# Designing a minibinder for a Gordonibacter transcriptional regulator

The target is a helix-turn-helix transcriptional regulator from Gordonibacter sp.

Target sequence: MLTIAAVFALNESTFAQRRIFADLDLSMPEQSMFASIDAGCTTLGQQRGLTTREVEVLQLLCKGRSTSYIAESLFISENTVRSHAKHIYAKLDVHSKQKILDLIAAH

Starting binder: PLSPRLRQAVEELLWILNQIDDPGLDRERRRAAAGTRRALAEDRDDRAAIRELVRQAIDLVRRYSGMSPKLKQIMISFLEKLRAALA

In silico complex, binder last:
């Protein structure tokens, strides 16, 4: 076997694919909408006194996840998710997810 | 099949389409979203089809009056880069 590094390089088709992604100019971590949402929610949570759990719920809400999806993902009940959402809206002084997205975008 | 990076970009395209909440745009939004879900389900690297979905999304975002100009700018910037990369 060639070196493990050479095998990984060949198996990933990495050089051609990386060149394609570089030409694509999609820096996925830097330009990903979901990564930007996660970071914005964290910053907004710090500024507005959200708990760690509330930030986790906020991130999933902003990505359009359902109450049942969030409950399963965080191992809590749907009622607990709704309670977190109520507290989040109160602490952010907003009435809709769209307003939260606008707050994140303003930062 | 879609590469992981292209699949994520198409998932984010679907997310953008789902932020458009305007009765006057709803038929066009639903059609674009259905096409985007189909592209994900078929898992086929059809760049021309995906590029057309991106064009439709840009048009919808520009016409939607219910989000802030800054959020529009962020979404359109992402979509324009995706469209150029799929050319």
């Amino acid at each position: 076997m060639l070196t493990i590094a050479a095998v990984f390089a060949l198996n990933e088709s990495t050089f051609a694919q990386r060149r394609i992604f570089a030409d694509l100019d999609l820096s996925m971590p830097e330009q990903s909408m979901f990564a930007s949402i996660d970071a914005g929610c964290t910053t907004l949570g710090q500024q507005r006194g959200l708990t760690t759990r509330e930030v986790e719920v906020l991130q999933l809400l902003c990505k359009g996840r359902s109450t049942s999806y969030i409950a399963e993902s965080l191992f809590i009940s749907e009622n607990t998710v709704r309670s977190h959402a109520k507290h989040i809206y109160a602490k952010l002084d907003v009435h809709s997810k769209q307003k939260i997205l606008d707050l994140i975008a303003a930062h | 099949p879609l590469s992981p990076r292209l699949r994520q970009a198409v998932e984010e395209l679907l997310w953008i389409l789902n932020q458009i909440d305007d009765p006057g745009l709803d038929r066009e939004r639903r059609r674009a979203a259905a096409g985007t879900r189909r592209a994900l389900a078929e898992d086929r690297d059809d760049r021309a089809a995906i590029r057309e979905l991106v064009r439709q999304a840009i048009d919808l975002v520009r016409r939607y009056s219910g989000m802030s100009p800054k959020l529009k700018q962020i979404m359109i910037s992402f979509l324009e880069k995706l469209r150029a990369a799929l050319a």

All structures and binding changes described here are computed predictions, not experimental observations.

## The binder's N-terminus and helix 4

Problem 1. Binder residues S3, in the N-terminal loop, and L82, in helix 4, make no consistent target contact. What does S3W+L82Y do?

Solution. Predicted affinity increases, and this variant becomes the parent sequence, the base for further substitutions. W3 rests on target F21 and L24, and Y82 on target M28 and P29. The larger rings probably cover more nonpolar surface, though neither can be credited alone.

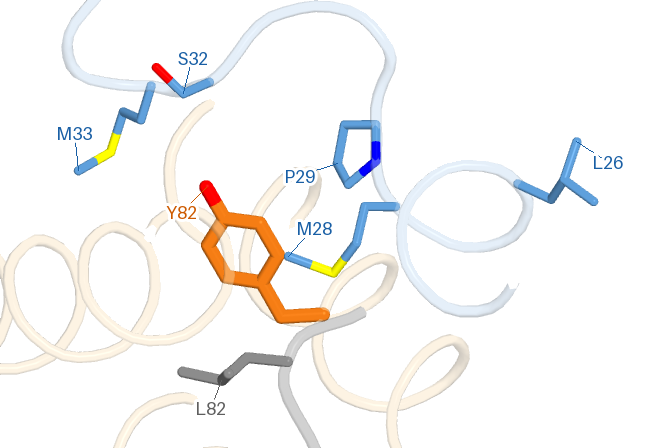
L82Y near target M28 and P29, with the old side chain gray, the new one orange and target residues blue. These views use one predicted model apiece and draw its polar contacts as dashes; the discussion ignores those that don't recur across predictions.

Problem 2. In helix 4, binder I74 touches target A105, while binder F78 lies against target P29, S32 and M33. How does I74L+F78L fare?

Solution. It is a far poorer predicted binder, with no reliable placement on the target. Both positions stay hydrophobic, which suggests that shape matters too.

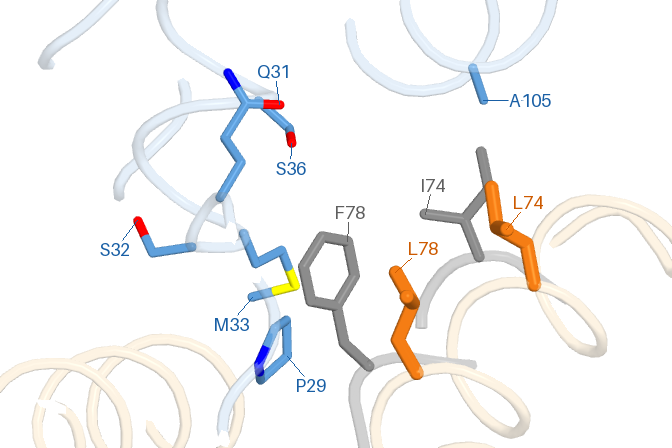
I74L+F78L, overlaid on the parent's pose, near target P29, S32, M33 and A105.

## Hydrogen bonds to target S32 and D102

Problem 3. Binder E12, in helix 1, hydrogen-bonds to target S32 and the backbone of target M33 and F34. Binder K70 touches target A105. What follows from E12Q+K70Q?

Solution. Predicted affinity decreases sharply, and no convincing complex emerges. Glutamate accepts hydrogen bonds through two oxygens, and glutamine replaces one with a donor group. That may spoil the fit to the target backbone, although K70Q could contribute.

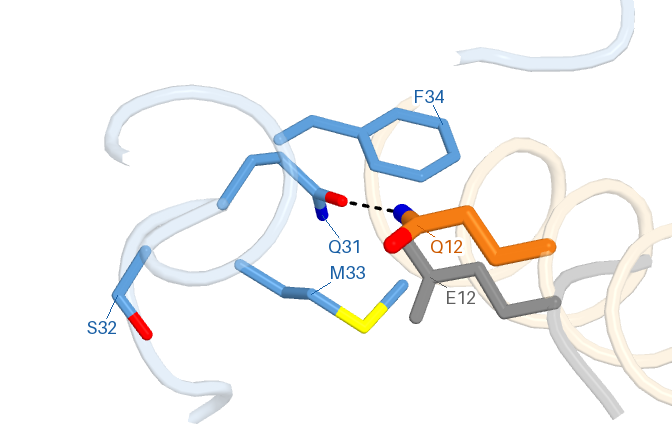
E12Q beside target S32, M33 and F34.

Problem 4. Binder P1 has no lasting target contact, and binder S68 hydrogen-bonds from a loop to target D102. What is the effect of P1Y+S68W?

Solution. The pair is expected to reduce affinity greatly, leaving the binding mode uncertain. One plausible cause is that tryptophan puts a bulky ring where a small hydroxyl meets the target's carboxylate.

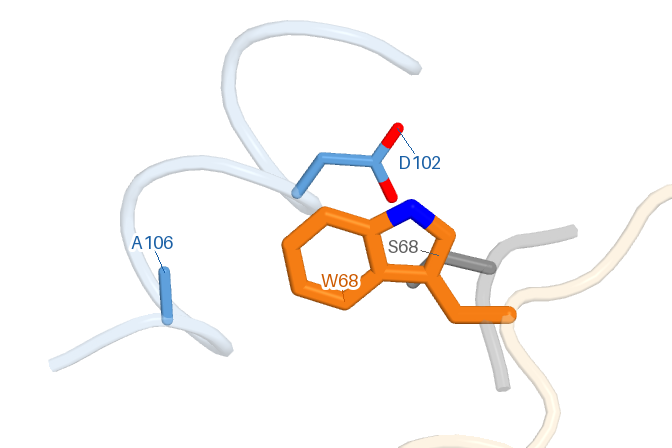
S68W, overlaid on the parent's pose, near target D102 and A106.

Problem 5. Binder Q8 hydrogen-bonds to target S32, and binder F78 covers target P29, S32 and M33. How does Q8R+F78L compare with the parent sequence?

Solution. Predicted binding is strongly reduced, with no dependable pose. This round shares F78L with round 2, casting suspicion on the loss of the ring, but the long, charged arginine may also fit poorly.

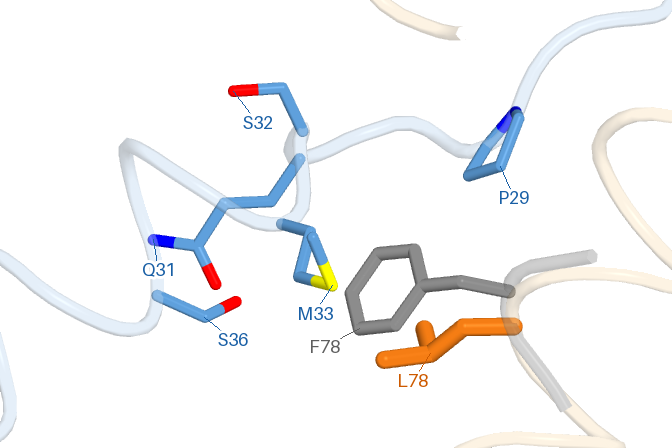
F78L, overlaid on the parent's pose, near target P29, S32 and M33.

## The rim around target F21 and L24

Problem 6. Binder W3 lies on target F21 and L24, while binder P4 has no regular partner. What happens with W3I+P4W?

Solution. The variant is expected to be a much weaker binder. I3 only grazes target Q17, W4 finds no stable contact, and binder R5 loses its hydrogen bond to the target P29 backbone. Proline often suits the start of a helix, so replacing it may unsettle helix 1, though the two effects are not separated.

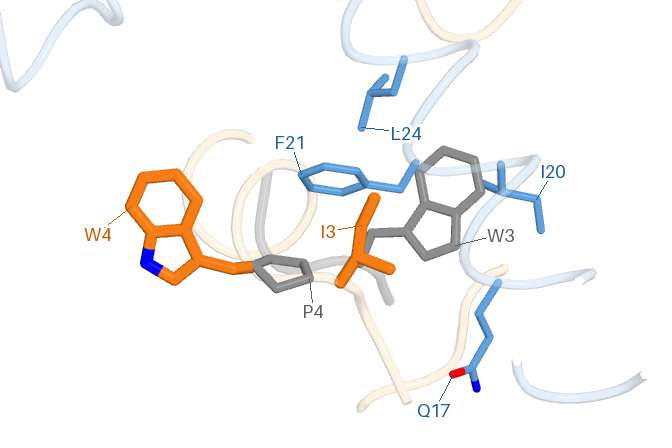
W3I+P4W near target Q17, F21 and L24.

Problem 7. Near the same W3 contacts, binder R47 in helix 3 brushes target I20 and L24. What does W3F+R47K do?

Solution. Predicted binding is essentially unchanged, so the parent sequence stays. F3 meets target R18, F21, A22 and D25, and K47 touches target L24. Binder R5 gains contacts, but it and binder Q8 each lose a hydrogen bond, so gains and losses may cancel.

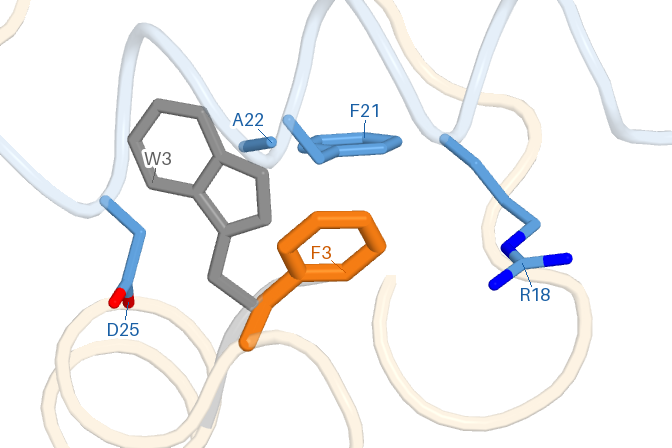
W3F, with the parent overlaid on the new pose, near target R18, F21, A22 and D25.

Problem 8. Binder P4 and D45 lack steady target contacts, and binder E11 just reaches target F34. How does P4H+E11L+D45S fare?

Solution. Predicted affinity decreases steeply, and the binder cannot be placed with confidence. The sparse original contacts do not explain this; an effect on the binder's own fold is possible.

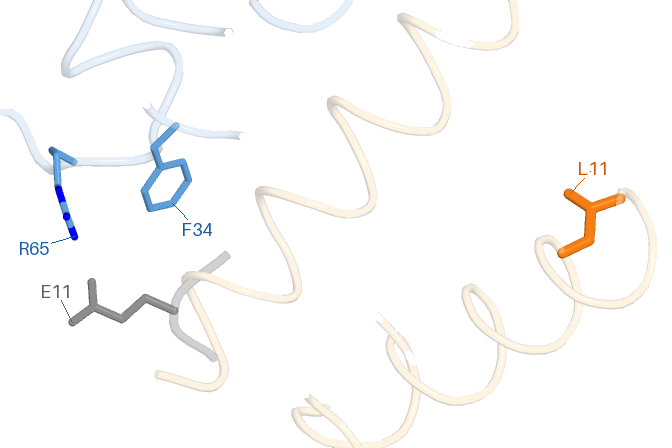
E11L, overlaid on the parent's pose, near target F34 and R65.

## Target P29 to F34 and the patch at A105

Problem 9. Binder R47 skims target I20 and L24, and binder F78 sits on target P29, S32 and M33. What comes of R47M+F78M?

Solution. This is a poorer predicted binder. M47 contacts target L24, while M78 keeps target P29 and S32 but loses M33, as does binder I16. A flexible chain may fill this site less well than a flat ring.

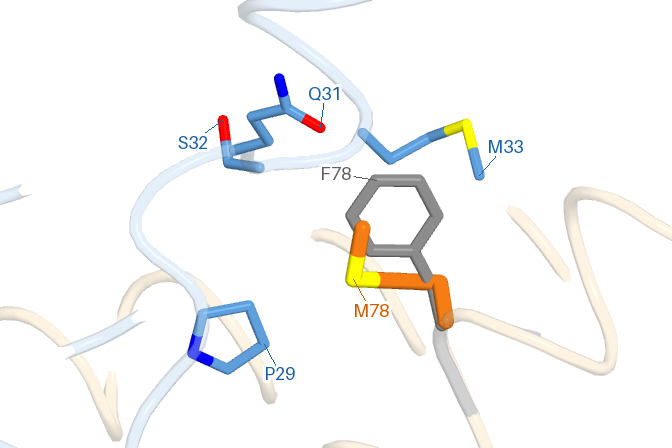
F78M, with the parent overlaid on the new pose, near target P29, S32 and M33.

Problem 10. Binder W3 covers target F21 and L24, binder Q8 hydrogen-bonds to target S32, and binder K70 touches target A105. What does W3S+Q8L+K70S do?

Solution. Predicted binding is improved, making this the new parent sequence. L8 lies against target S32 and F34, S70 still touches target A105, and S3 has no consistent contact. Leucine beside an aromatic ring may more than repay the lost hydrogen bond, though it is not tested alone. W3 is evidently dispensable in this combination.

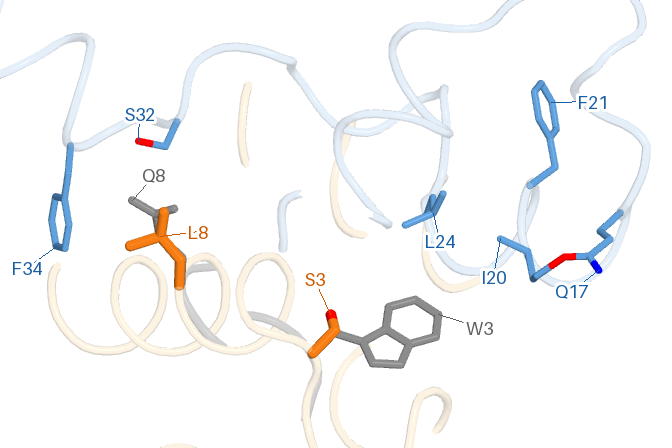
Q8L+W3S with target S32, F34, F21 and L24.

Problem 11. Binder A9 and E11 lightly touch target M28 and F34, respectively, and binder L71 rests on target A105. What is expected of A9L+E11I+L71D?

Solution. It is expected to be a far weaker binder, with no well-defined pose. Burying aspartate against a nonpolar surface is costly, making L71D a likely contributor, although the helix 1 substitutions may matter too.

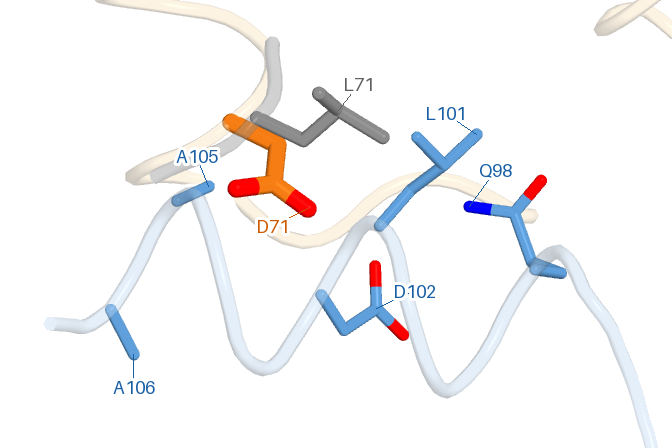
L71D, overlaid on the parent's pose, near target L101, D102 and A105.

Problem 12. Binder S68 hydrogen-bonds to target D102, and binder A84 grazes target S27. How does S68T+A84Y compare?

Solution. Predicted affinity decreases greatly. Yet T68 keeps the hydrogen bond and presses against target D102, while Y84 has no stable partner. The contacts offer no clear explanation.

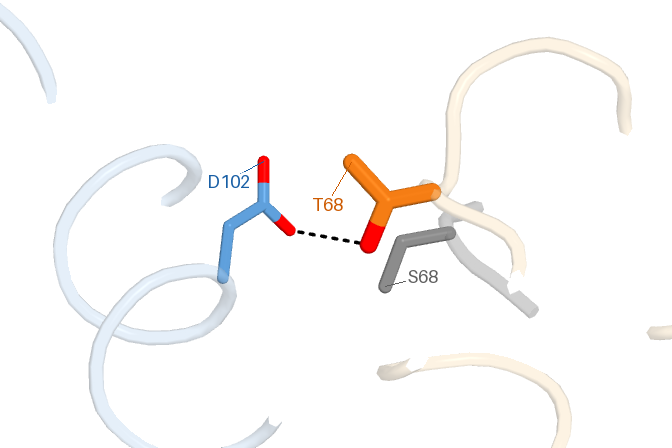
S68T beside target D102.

Problem 13. Binder L40, in helix 2, has no regular target contact, whereas binder F78 meets target P29, S32 and M33. What follows from L40D+F78Y?

Solution. Predicted binding is much reduced. The binder shifts, and Y78 hydrogen-bonds to target S36 and the backbone of target S32 and M33, but leaves target P29. These bonds may not repay the cost of taking the hydroxyl out of water, or aspartate may destabilize helix 2.

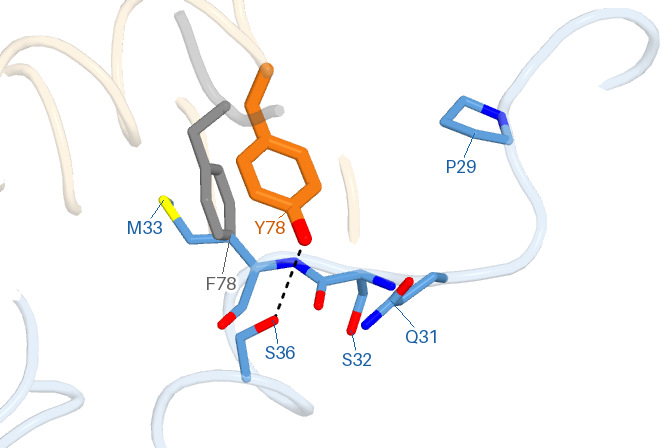
F78Y near target P29, S32, M33 and S36.

Problem 14. Binder E11 brushes target F34, while binder I74 and K81 lean on target A105 and P29, respectively. What does E11K+I74T+K81A do?

Solution. These substitutions are expected to reduce affinity. K11 and A81 keep similar contacts, but T74 scarcely reaches target A105. The smaller, more polar threonine may cover this nonpolar patch poorly, though the charge changes could also count.

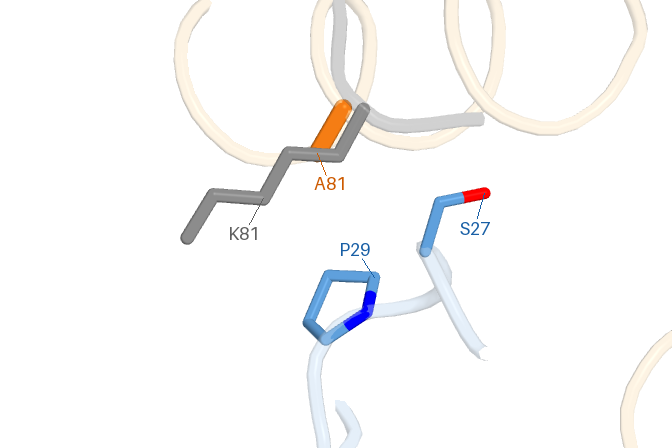
K81A near target S27 and P29.

Problem 15. Binder L8 contacts target S32 and F34, and binder F78 contacts target P29, S32 and M33. How does L8I+F78L fare?

Solution. The result is a much poorer predicted binder, without a trustworthy pose. F78L has now accompanied a large loss with three different partners. The simplest inference is that leucine cannot stand in for this ring.

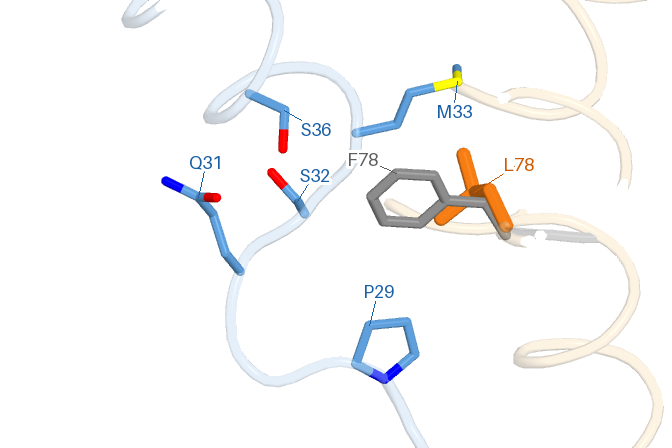
F78L, overlaid on the parent's pose, near target S32, M33 and S36.

## Around target M33 and M28

Problem 16. Binder I16, in helix 1, touches target M33, and binder I74 touches target A105. What is the effect of I16Y+I74M?

Solution. The pair is expected to enhance affinity and joins the parent sequence. Y16 stays on target M33, while M74 spans target M33 and A105. Binder R5 moves its backbone hydrogen bond from target P29 to M28. The longer side chains may enclose target M33 more fully, though their shares are unknown.

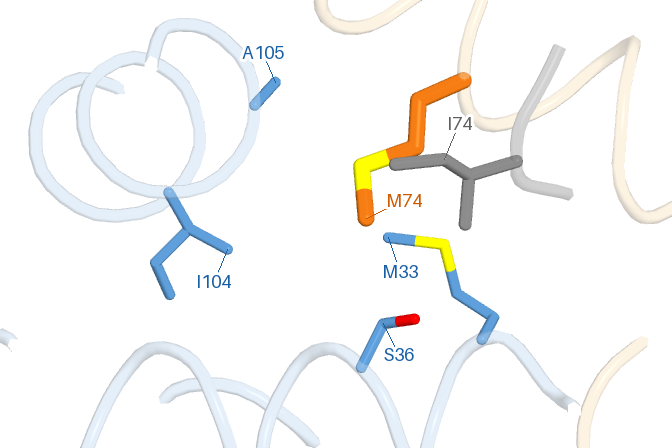
I74M near target M33 and A105.

Problem 17. Binder Y16 meets target M33, binder S70 meets target A105, and binder Y82 covers target M28 and P29. What happens when Y16I+S70K+Y82L restores their starting identities?

Solution. Predicted affinity decreases. I16 hardly reaches target M33, L82 keeps target M28 but loses P29, and K70 still touches target A105. Reduced coverage after losing one or both tyrosines is a plausible cause.

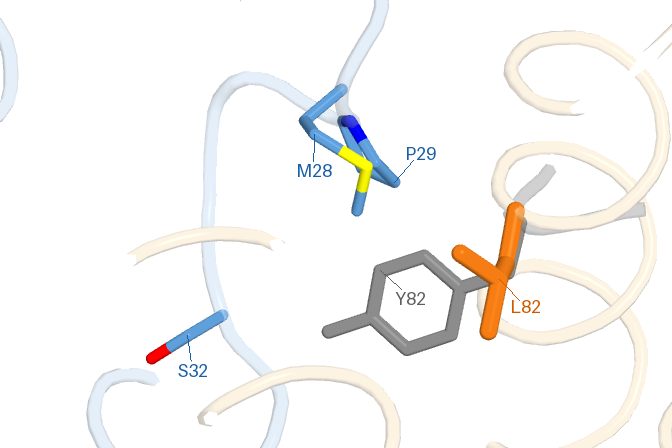
Y82L near target M28 and P29.

Problem 18. Binder F78 now lies against target Q31, S32, M33 and S36, and binder K81 skims target P29. What does F78W+K81E do?

Solution. Predicted binding is sharply reduced. W78 retains only target Q31 and S36, and E81 remains marginal. The larger ring may not fit against target S32 and M33, and the charge reversal may add to the loss.

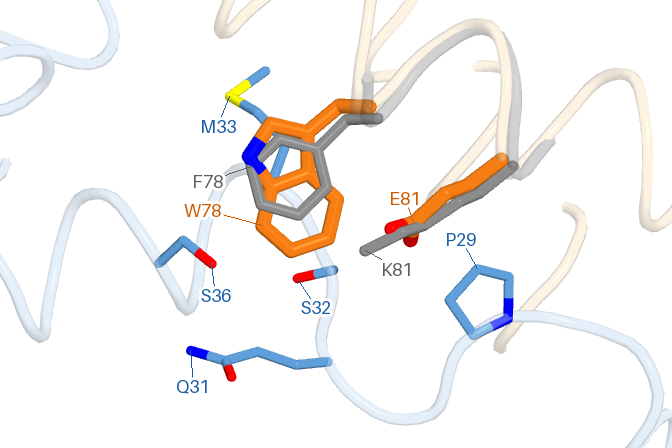
F78W+K81E near target P29, Q31, S32, M33 and S36.

## The whole interface

The best design comes from round 16 and carries Q8L+I16Y+K70S+I74M+L82Y. It is a far better predicted binder than the starting design, with a confidently modelled interface.

Final binder: PLSPRLRLAVEELLWYLNQIDDPGLDRERRRAAAGTRRALAEDRDDRAAIRELVRQAIDLVRRYSGMSPSLKQMMISFLEKYRAALA

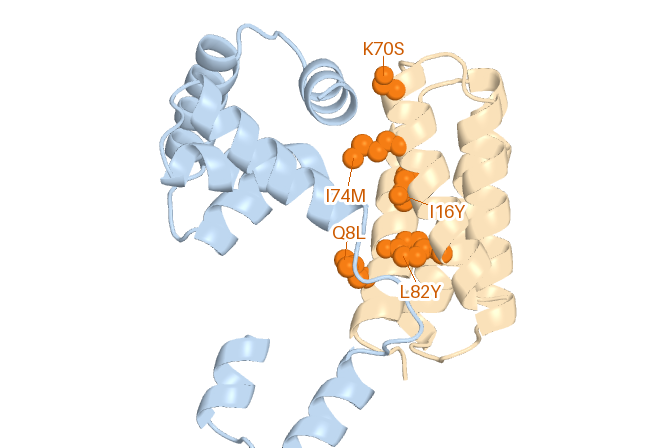
The final complex, with the target pale blue, the binder pale orange and side chains that differ from the start as orange spheres.

The predictions favor a binder whose helices 1 and 4 surround target M33 with nonpolar side chains: W15, Y16, M74 and F78. Binder W15, never varied, also reaches target F34, I37, K63 and L101. Around this center, the favored design sets leucine 8 against target F34, tyrosine 82 over target M28 and P29, and leucine 71 against target L101 and A105.

Its polar anchors are binder E12, at the target's S32 to F34 stretch, and the small hydroxyl of binder S68, at target D102. In the final model, binder R5 and R47 also form salt bridges with target E30 and D25, respectively.

Because substitutions always come in groups, advice on single positions is an inference. The predictions favor keeping binder F78, since variants with leucine, methionine, tyrosine or tryptophan there all lose ground. They also argue against replacing binder P4, neutralizing E12, enlarging S68, putting threonine at 74, or introducing aspartate at 40 or 71.